Scientist: The target is a Knr4/Smi1-like domain-containing protein from Acidobacteriota, and what we have may be only one domain of it. The binder is a minibinder of 64 residues.
Target sequence: MNIRQLFSEPERHWSAKPGATPEQLSLLIASSRVSLPTEYLDLLRYSNGGEGPLALEPLWFALNSTSECVELFHSDNEVSTSFPGFVFFGTNGGLETMGFDTRTETPWRIVMLDPIAGPSSCVEIAPDISAFILRIGIER
Starting binder: MSRRIIPKREFFRLAVEILVENGIPPPEAKRALYRYLYDHGIFHGHEFTEEELREAVEELLRQQ
Which part of the target matters here?

Colleague: A patch built mostly from loops. The target's Trp60 and Thr91 lie in strands, while Pro58, Asn92, Gly93, Gly94, Leu95, Glu96, Asp114, Ile116 and Ala117 lie in loops. So it offers an aromatic ring, some greasy surface, two glycines and two acids. Nothing here was tested at the bench: the structures and the effects on binding are all computed. For the starting binder, the model can't settle on a reliable placement against the target.

Scientist: Phe43 is in a binder loop. If I introduce F43R, swapping an aromatic ring for a long positive chain, does predicted binding go down?

Colleague: Yes, the prediction drops. Neither the old nor the new side chain has a dependable position on the target, so contacts can't say why. The starting binder remains the running best.

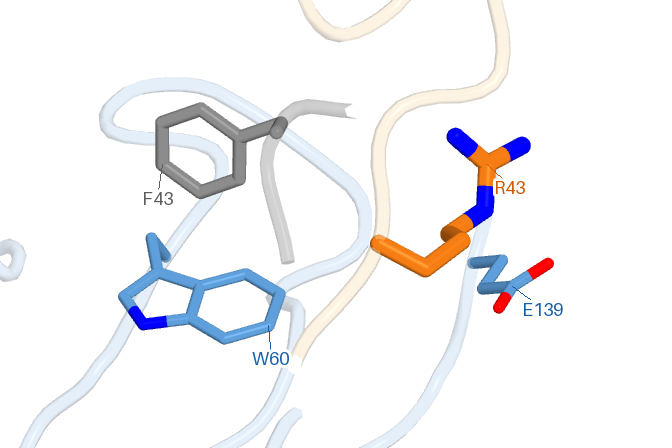
F43R, with the old side chain in gray, the new one in orange and the target's Trp60 and Glu139 in blue. Here and below, any dashes link polar atoms that lie close in one sampled model; the discussion ignores those that don't recur across predictions.

Scientist: Next, helix 1. Does the K8L + R13L variant, which trades two positive charges for greasy side chains, retain less predicted affinity for the target than the running best?

Colleague: Yes, it is expected to retain less. The placement is again unreliable before and after, and with two mutations made together the loss can't be assigned to either. The running best is unchanged.

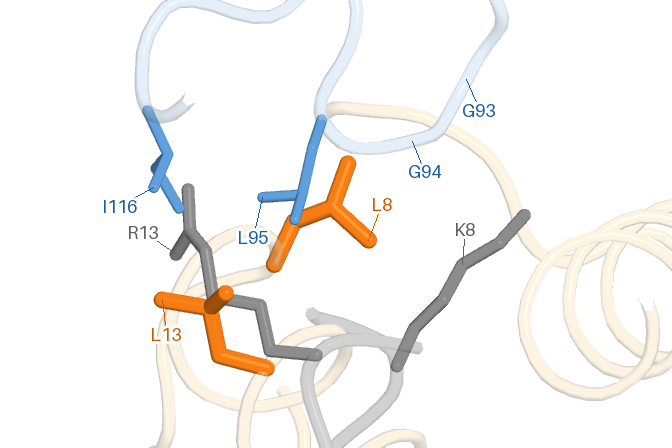
K8L and R13L, with the target's Gly93, Gly94, Leu95 and Ile116.

Scientist: Will the target be bound less tightly after R35F, which puts an aromatic ring in place of a positive charge on helix 2?

Colleague: Yes, less tightly, by the model's estimate. No trustworthy contact exists for Arg35 or Phe35, so the reason stays open, and Arg35 stays.

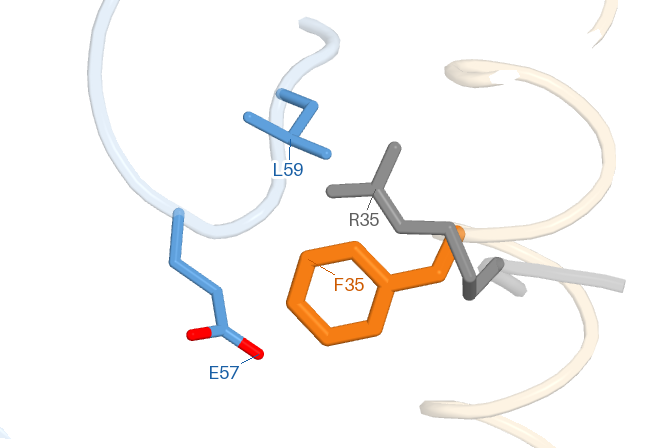
R35F, with the target's Glu57 and Leu59.

Scientist: Could K8S + Y34F weaken the interaction with the target? Lys8, on helix 1, loses its charge and length, and Tyr34, on helix 2, loses only its hydroxyl.

Colleague: Yes, the prediction is that it weakens it. The two mutations can't be separated, and without a reliable pose there are no contacts to compare. The starting binder is still the running best.

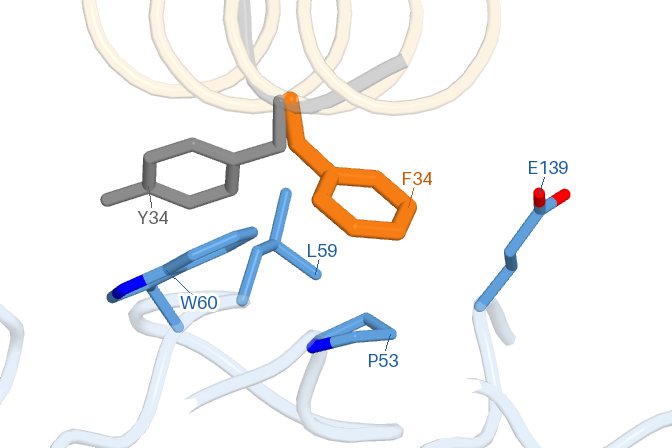
Y34F from the K8S + Y34F variant, with the target's Pro53, Leu59, Trp60 and Glu139.

Scientist: Could you give me your verdict on P27E, near the start of helix 2: a help, a hindrance, or neither for binding the target?

Colleague: A help, as predicted, and it becomes the running best. The model now places the binder with confidence, but the contact at this position doesn't explain the gain: Glu27 sits near the target's Glu96, and two negative charges should repel. The benefit probably comes from something other than a direct attraction there.

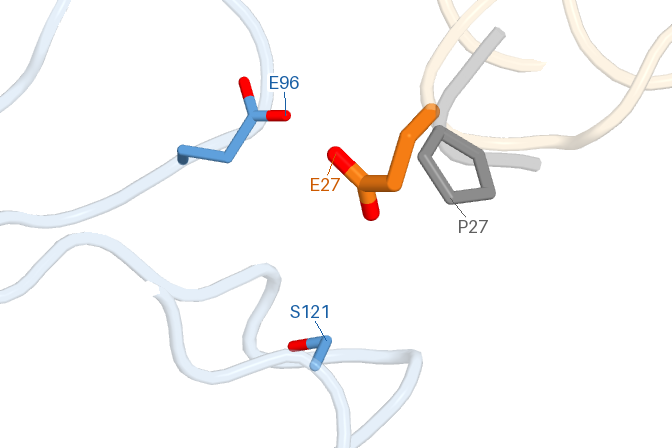
P27E, with the target's Glu96 and Ser121.

Scientist: Glu27 is in, then. Predict the outcome of F43R + H44N, two neighbours in the loop, on complex formation with the target.

Colleague: Complex formation is predicted to be strongly disfavoured. In the running best, Phe43 lies against the target's Trp60 and Gly93, and His44 also rests on Trp60. In the variant the confident placement is gone, and both contacts with it. Two aromatic side chains give way to polar ones beside a tryptophan, which likely costs nonpolar contact. This variant can't say how much each mutation contributes. The running best keeps Phe43 and His44.

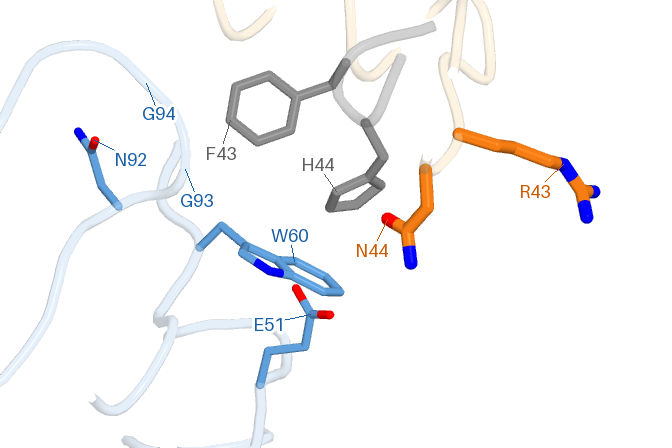
F43R and H44N, with the target's Glu51, Trp60, Asn92, Gly93 and Gly94.

Scientist: So take one of them alone. If I introduce just F43R into the running best, does predicted binding go down?

Colleague: Yes, it drops, and by a large margin. Phe43's contact with Trp60 and Gly93 is lost along with the reliable pose. F43R is therefore enough for a large predicted loss by itself, while the share of H44N remains unknown. A charged, flexible chain is probably a poor stand-in for a ring against Trp60. Phe43 stays.

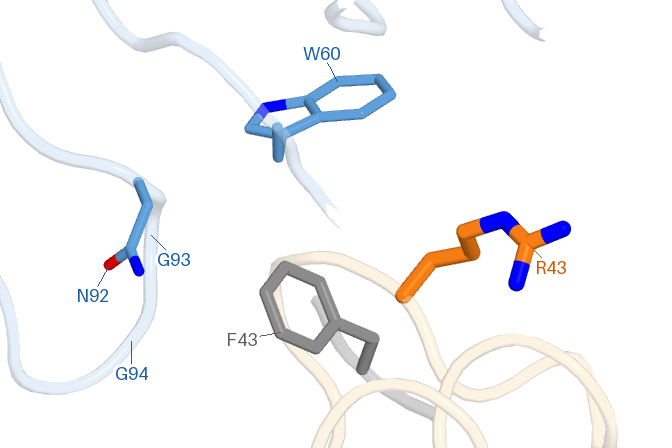
F43R alone, with the target's Trp60, Asn92, Gly93 and Gly94.

Scientist: Now its neighbour. Does the H44M variant, with a flexible nonpolar chain in place of the imidazole ring, retain less predicted affinity for the target than the running best?

Colleague: Yes, far less, according to the model. His44 rests on the target's Trp60, and with Met44 no dependable pose remains. Methionine is nonpolar but not aromatic, so the flat ring may be what suits Trp60 here. His44 stays.

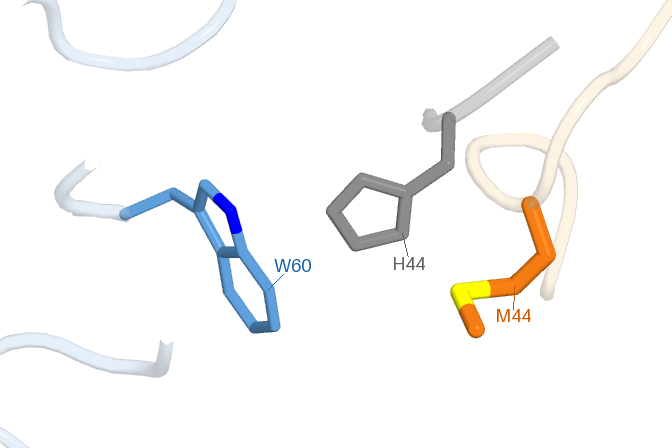
H44M, with the target's Trp60.

Scientist: Back to helix 1. Will the target be bound less tightly after F12E, a negative charge in place of a ring?

Colleague: Yes, much less tightly, in the prediction. Phe12 covers the target's Gly94 and Leu95, and Glu12 has no reliable placement. A charged group is probably ill suited to the greasy surface of Leu95. The running best keeps Phe12.

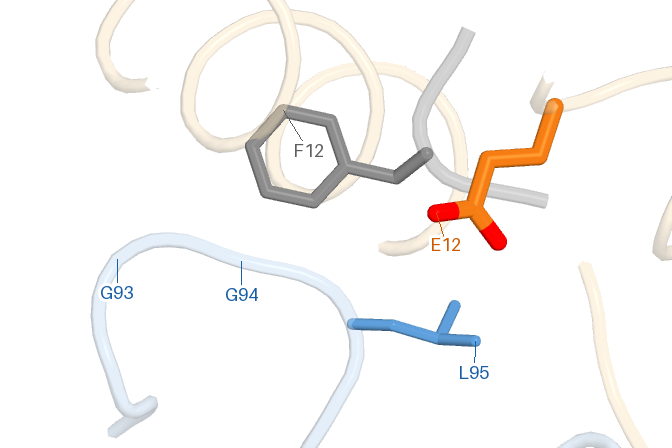
F12E, with the target's Gly93, Gly94 and Leu95.

Scientist: Could P26Y, next to Glu27 on helix 2, weaken the interaction with the target?

Colleague: Unlikely; the model expects it to strengthen it, and P26Y is carried forward. Pro26 has no steady contact with the target. Tyr26 hydrogen-bonds to the target's Asp114 and lies against Asp114 and Ile116, so its mix of ring and hydroxyl plausibly suits an acid beside a greasy residue. There is some exchange elsewhere: binder Arg13 loses its salt bridge with Asp114 and its contact with Leu95, while Tyr38 gains contact with Pro58, including a hydrogen bond to its backbone.

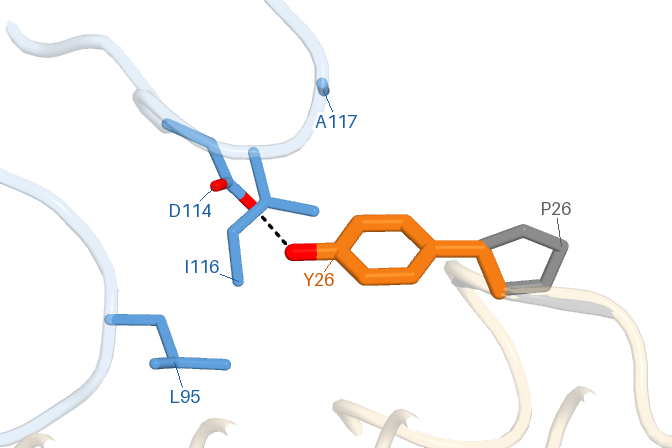
P26Y, with the target's Leu95, Asp114, Ile116 and Ala117.

Scientist: Your verdict on F12L + Y38H, please, with one mutation on each helix: a help, a hindrance, or neither for binding the target?

Colleague: A help, and a large one by prediction, so both mutations join the running best. Leu12 still covers the target's Gly94 and Leu95, as Phe12 did. His38 keeps the hydrogen bond to the backbone of Pro58 but gives up Tyr38's packing against that residue. Elsewhere, Phe43 gains contact with Trp60 and Arg13 loses its contact with Ile116. These contacts don't clearly account for so large a gain, and the pair alone doesn't show which mutation matters.

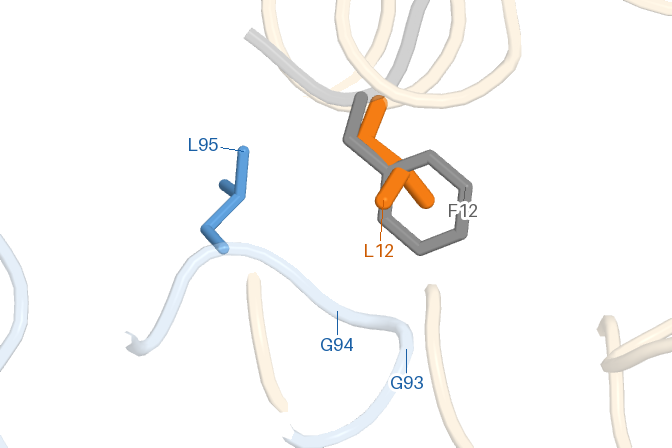
F12L from the F12L + Y38H variant, with the target's Gly93, Gly94 and Leu95.

Scientist: Then put one back. Predict the outcome of L12F, with His38 kept, on complex formation with the target.

Colleague: Complex formation is predicted to be disfavoured. Phe12 touches the same Gly94 and Leu95 as Leu12, and Arg13 even regains Ile116, so the listed contacts don't reveal the cause. The smaller leucine may simply fit better. With His38 in place, then, leucine is favored over phenylalanine at position 12; what Y38H adds by itself is still unresolved. Leu12 stays.

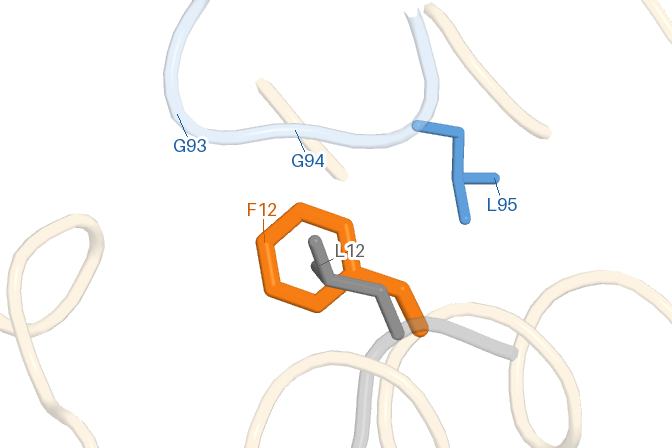
L12F, with the target's Gly93, Gly94 and Leu95.

Scientist: If I introduce K30Y on helix 2, a ring for a positive charge, does predicted binding go down?

Colleague: Yes, it drops a long way in the model. Lys30 forms salt bridges with the target's Glu96 and Asp114 and lies along Leu95 and Glu96. Tyr30 has no reliable placement. Tyrosine carries no positive charge to pair with those two acids, which is the likely reason. Lys30 stays.

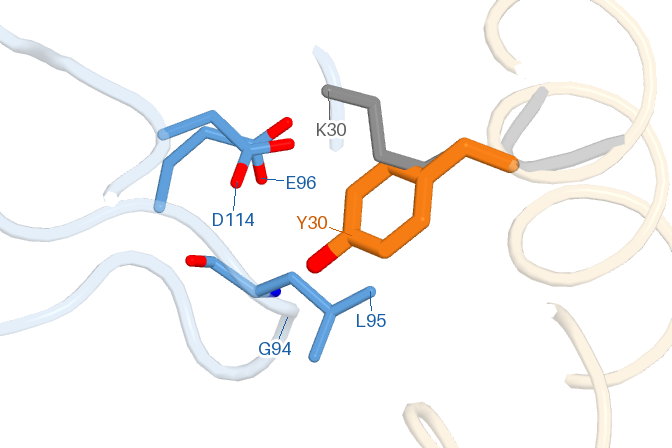
K30Y, with the target's Gly94, Leu95, Glu96 and Asp114.

Scientist: Does the E27K variant, which reverses the charge at position 27, retain less predicted affinity for the target than the running best?

Colleague: Yes, it is predicted to retain less. That is surprising on charge alone, since Glu27 sits near the target's Asp114, another acid. Lys27 escapes that clash but makes no steady contact of its own. The contacts leave the loss unexplained, and Glu27 stays.

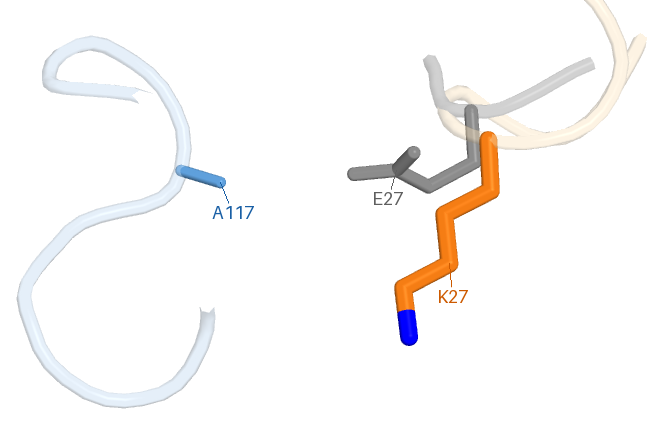
E27K, with the target's Ala117.

Scientist: Will the target be bound less tightly after Y26N, which keeps a polar group but removes the ring?

Colleague: Yes, much less tightly, the model says. Tyr26's hydrogen bond to Asp114 and its cover over Asp114 and Ile116 shrink to a glancing touch on Asp114. Arg13 returns to Ile116, but that doesn't rescue the prediction. Asparagine is probably too small to replace the ring. Tyr26 stays.

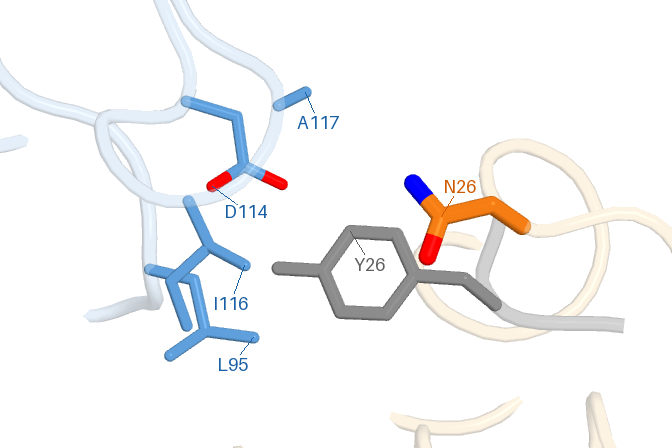
Y26N, with the target's Leu95, Asp114, Ile116 and Ala117.

Scientist: Could L12F + H44M weaken the interaction with the target?

Colleague: Yes, it likely weakens it, and the predicted loss is large. Phe12 still covers Gly94 and Leu95 and adds Gly93, while Met44 reaches Pro58, Trp60 and Gly93, where His44 met only Trp60. Other contacts suffer: Lys8 swaps its hydrogen bond to the backbone of Gly93 for a salt bridge with Glu51, Tyr34 leaves Gly94, and His38 loses its hydrogen bond to the backbone of Pro58. L12F alone gave a smaller loss, so H44M probably adds to this one. Neither mutation is kept.

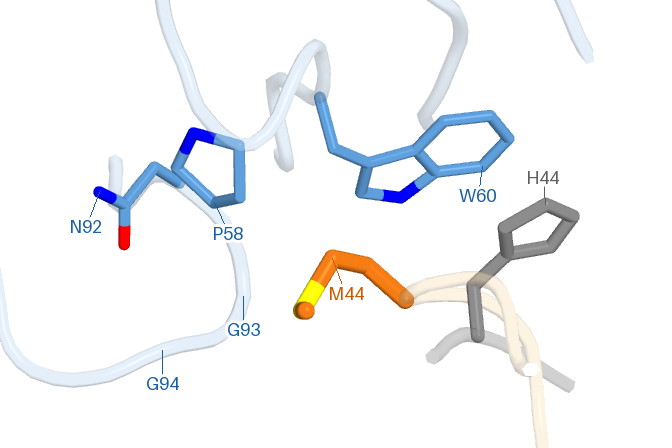
H44M from the L12F + H44M variant, with the target's Pro58, Trp60, Asn92, Gly93 and Gly94.

Scientist: Where does that leave the best design?

Colleague: It is the running best with F12L, P26Y, P27E and Y38H, predicted to bind far better than the starting binder.
Final binder: MSRRIIPKREFLRLAVEILVENGIPYEEAKRALYRYLHDHGIFHGHEFTEEELREAVEELLRQQ

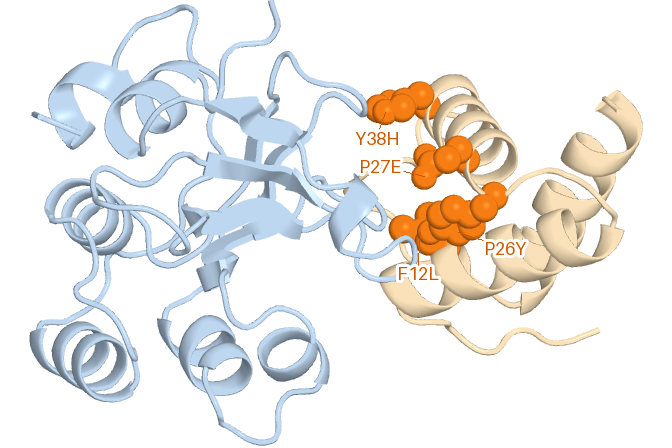
The whole final complex, with the target in pale blue, the binder in pale orange and the side chains that differ from the start as orange spheres.

Scientist: So what does this target want from a binder?

Colleague: The predictions favor aromatic side chains in the loop facing the target's Trp60: Phe43, where arginine fails, and His44, where methionine does poorly. On helix 1, position 12 wants a nonpolar side chain over Gly94 and Leu95, with leucine ahead of phenylalanine and glutamate a poor choice. On helix 2, Lys30 answers the acids Glu96 and Asp114, and Tyr26 combines a ring with a hydrogen bond to Asp114; proline and asparagine both do worse there.

Some positions are less certain. Glu27 is favored over proline and lysine, though its contacts don't show why. His38 arrived together with Leu12, so its own value is unproven. Lys8 and Tyr34 make hydrogen bonds in the final model, but were changed only alongside other mutations. The things to avoid are a charge at position 12, arginine at 43, loss of the positive charge at 30, and loss of the ring at 26 or 44.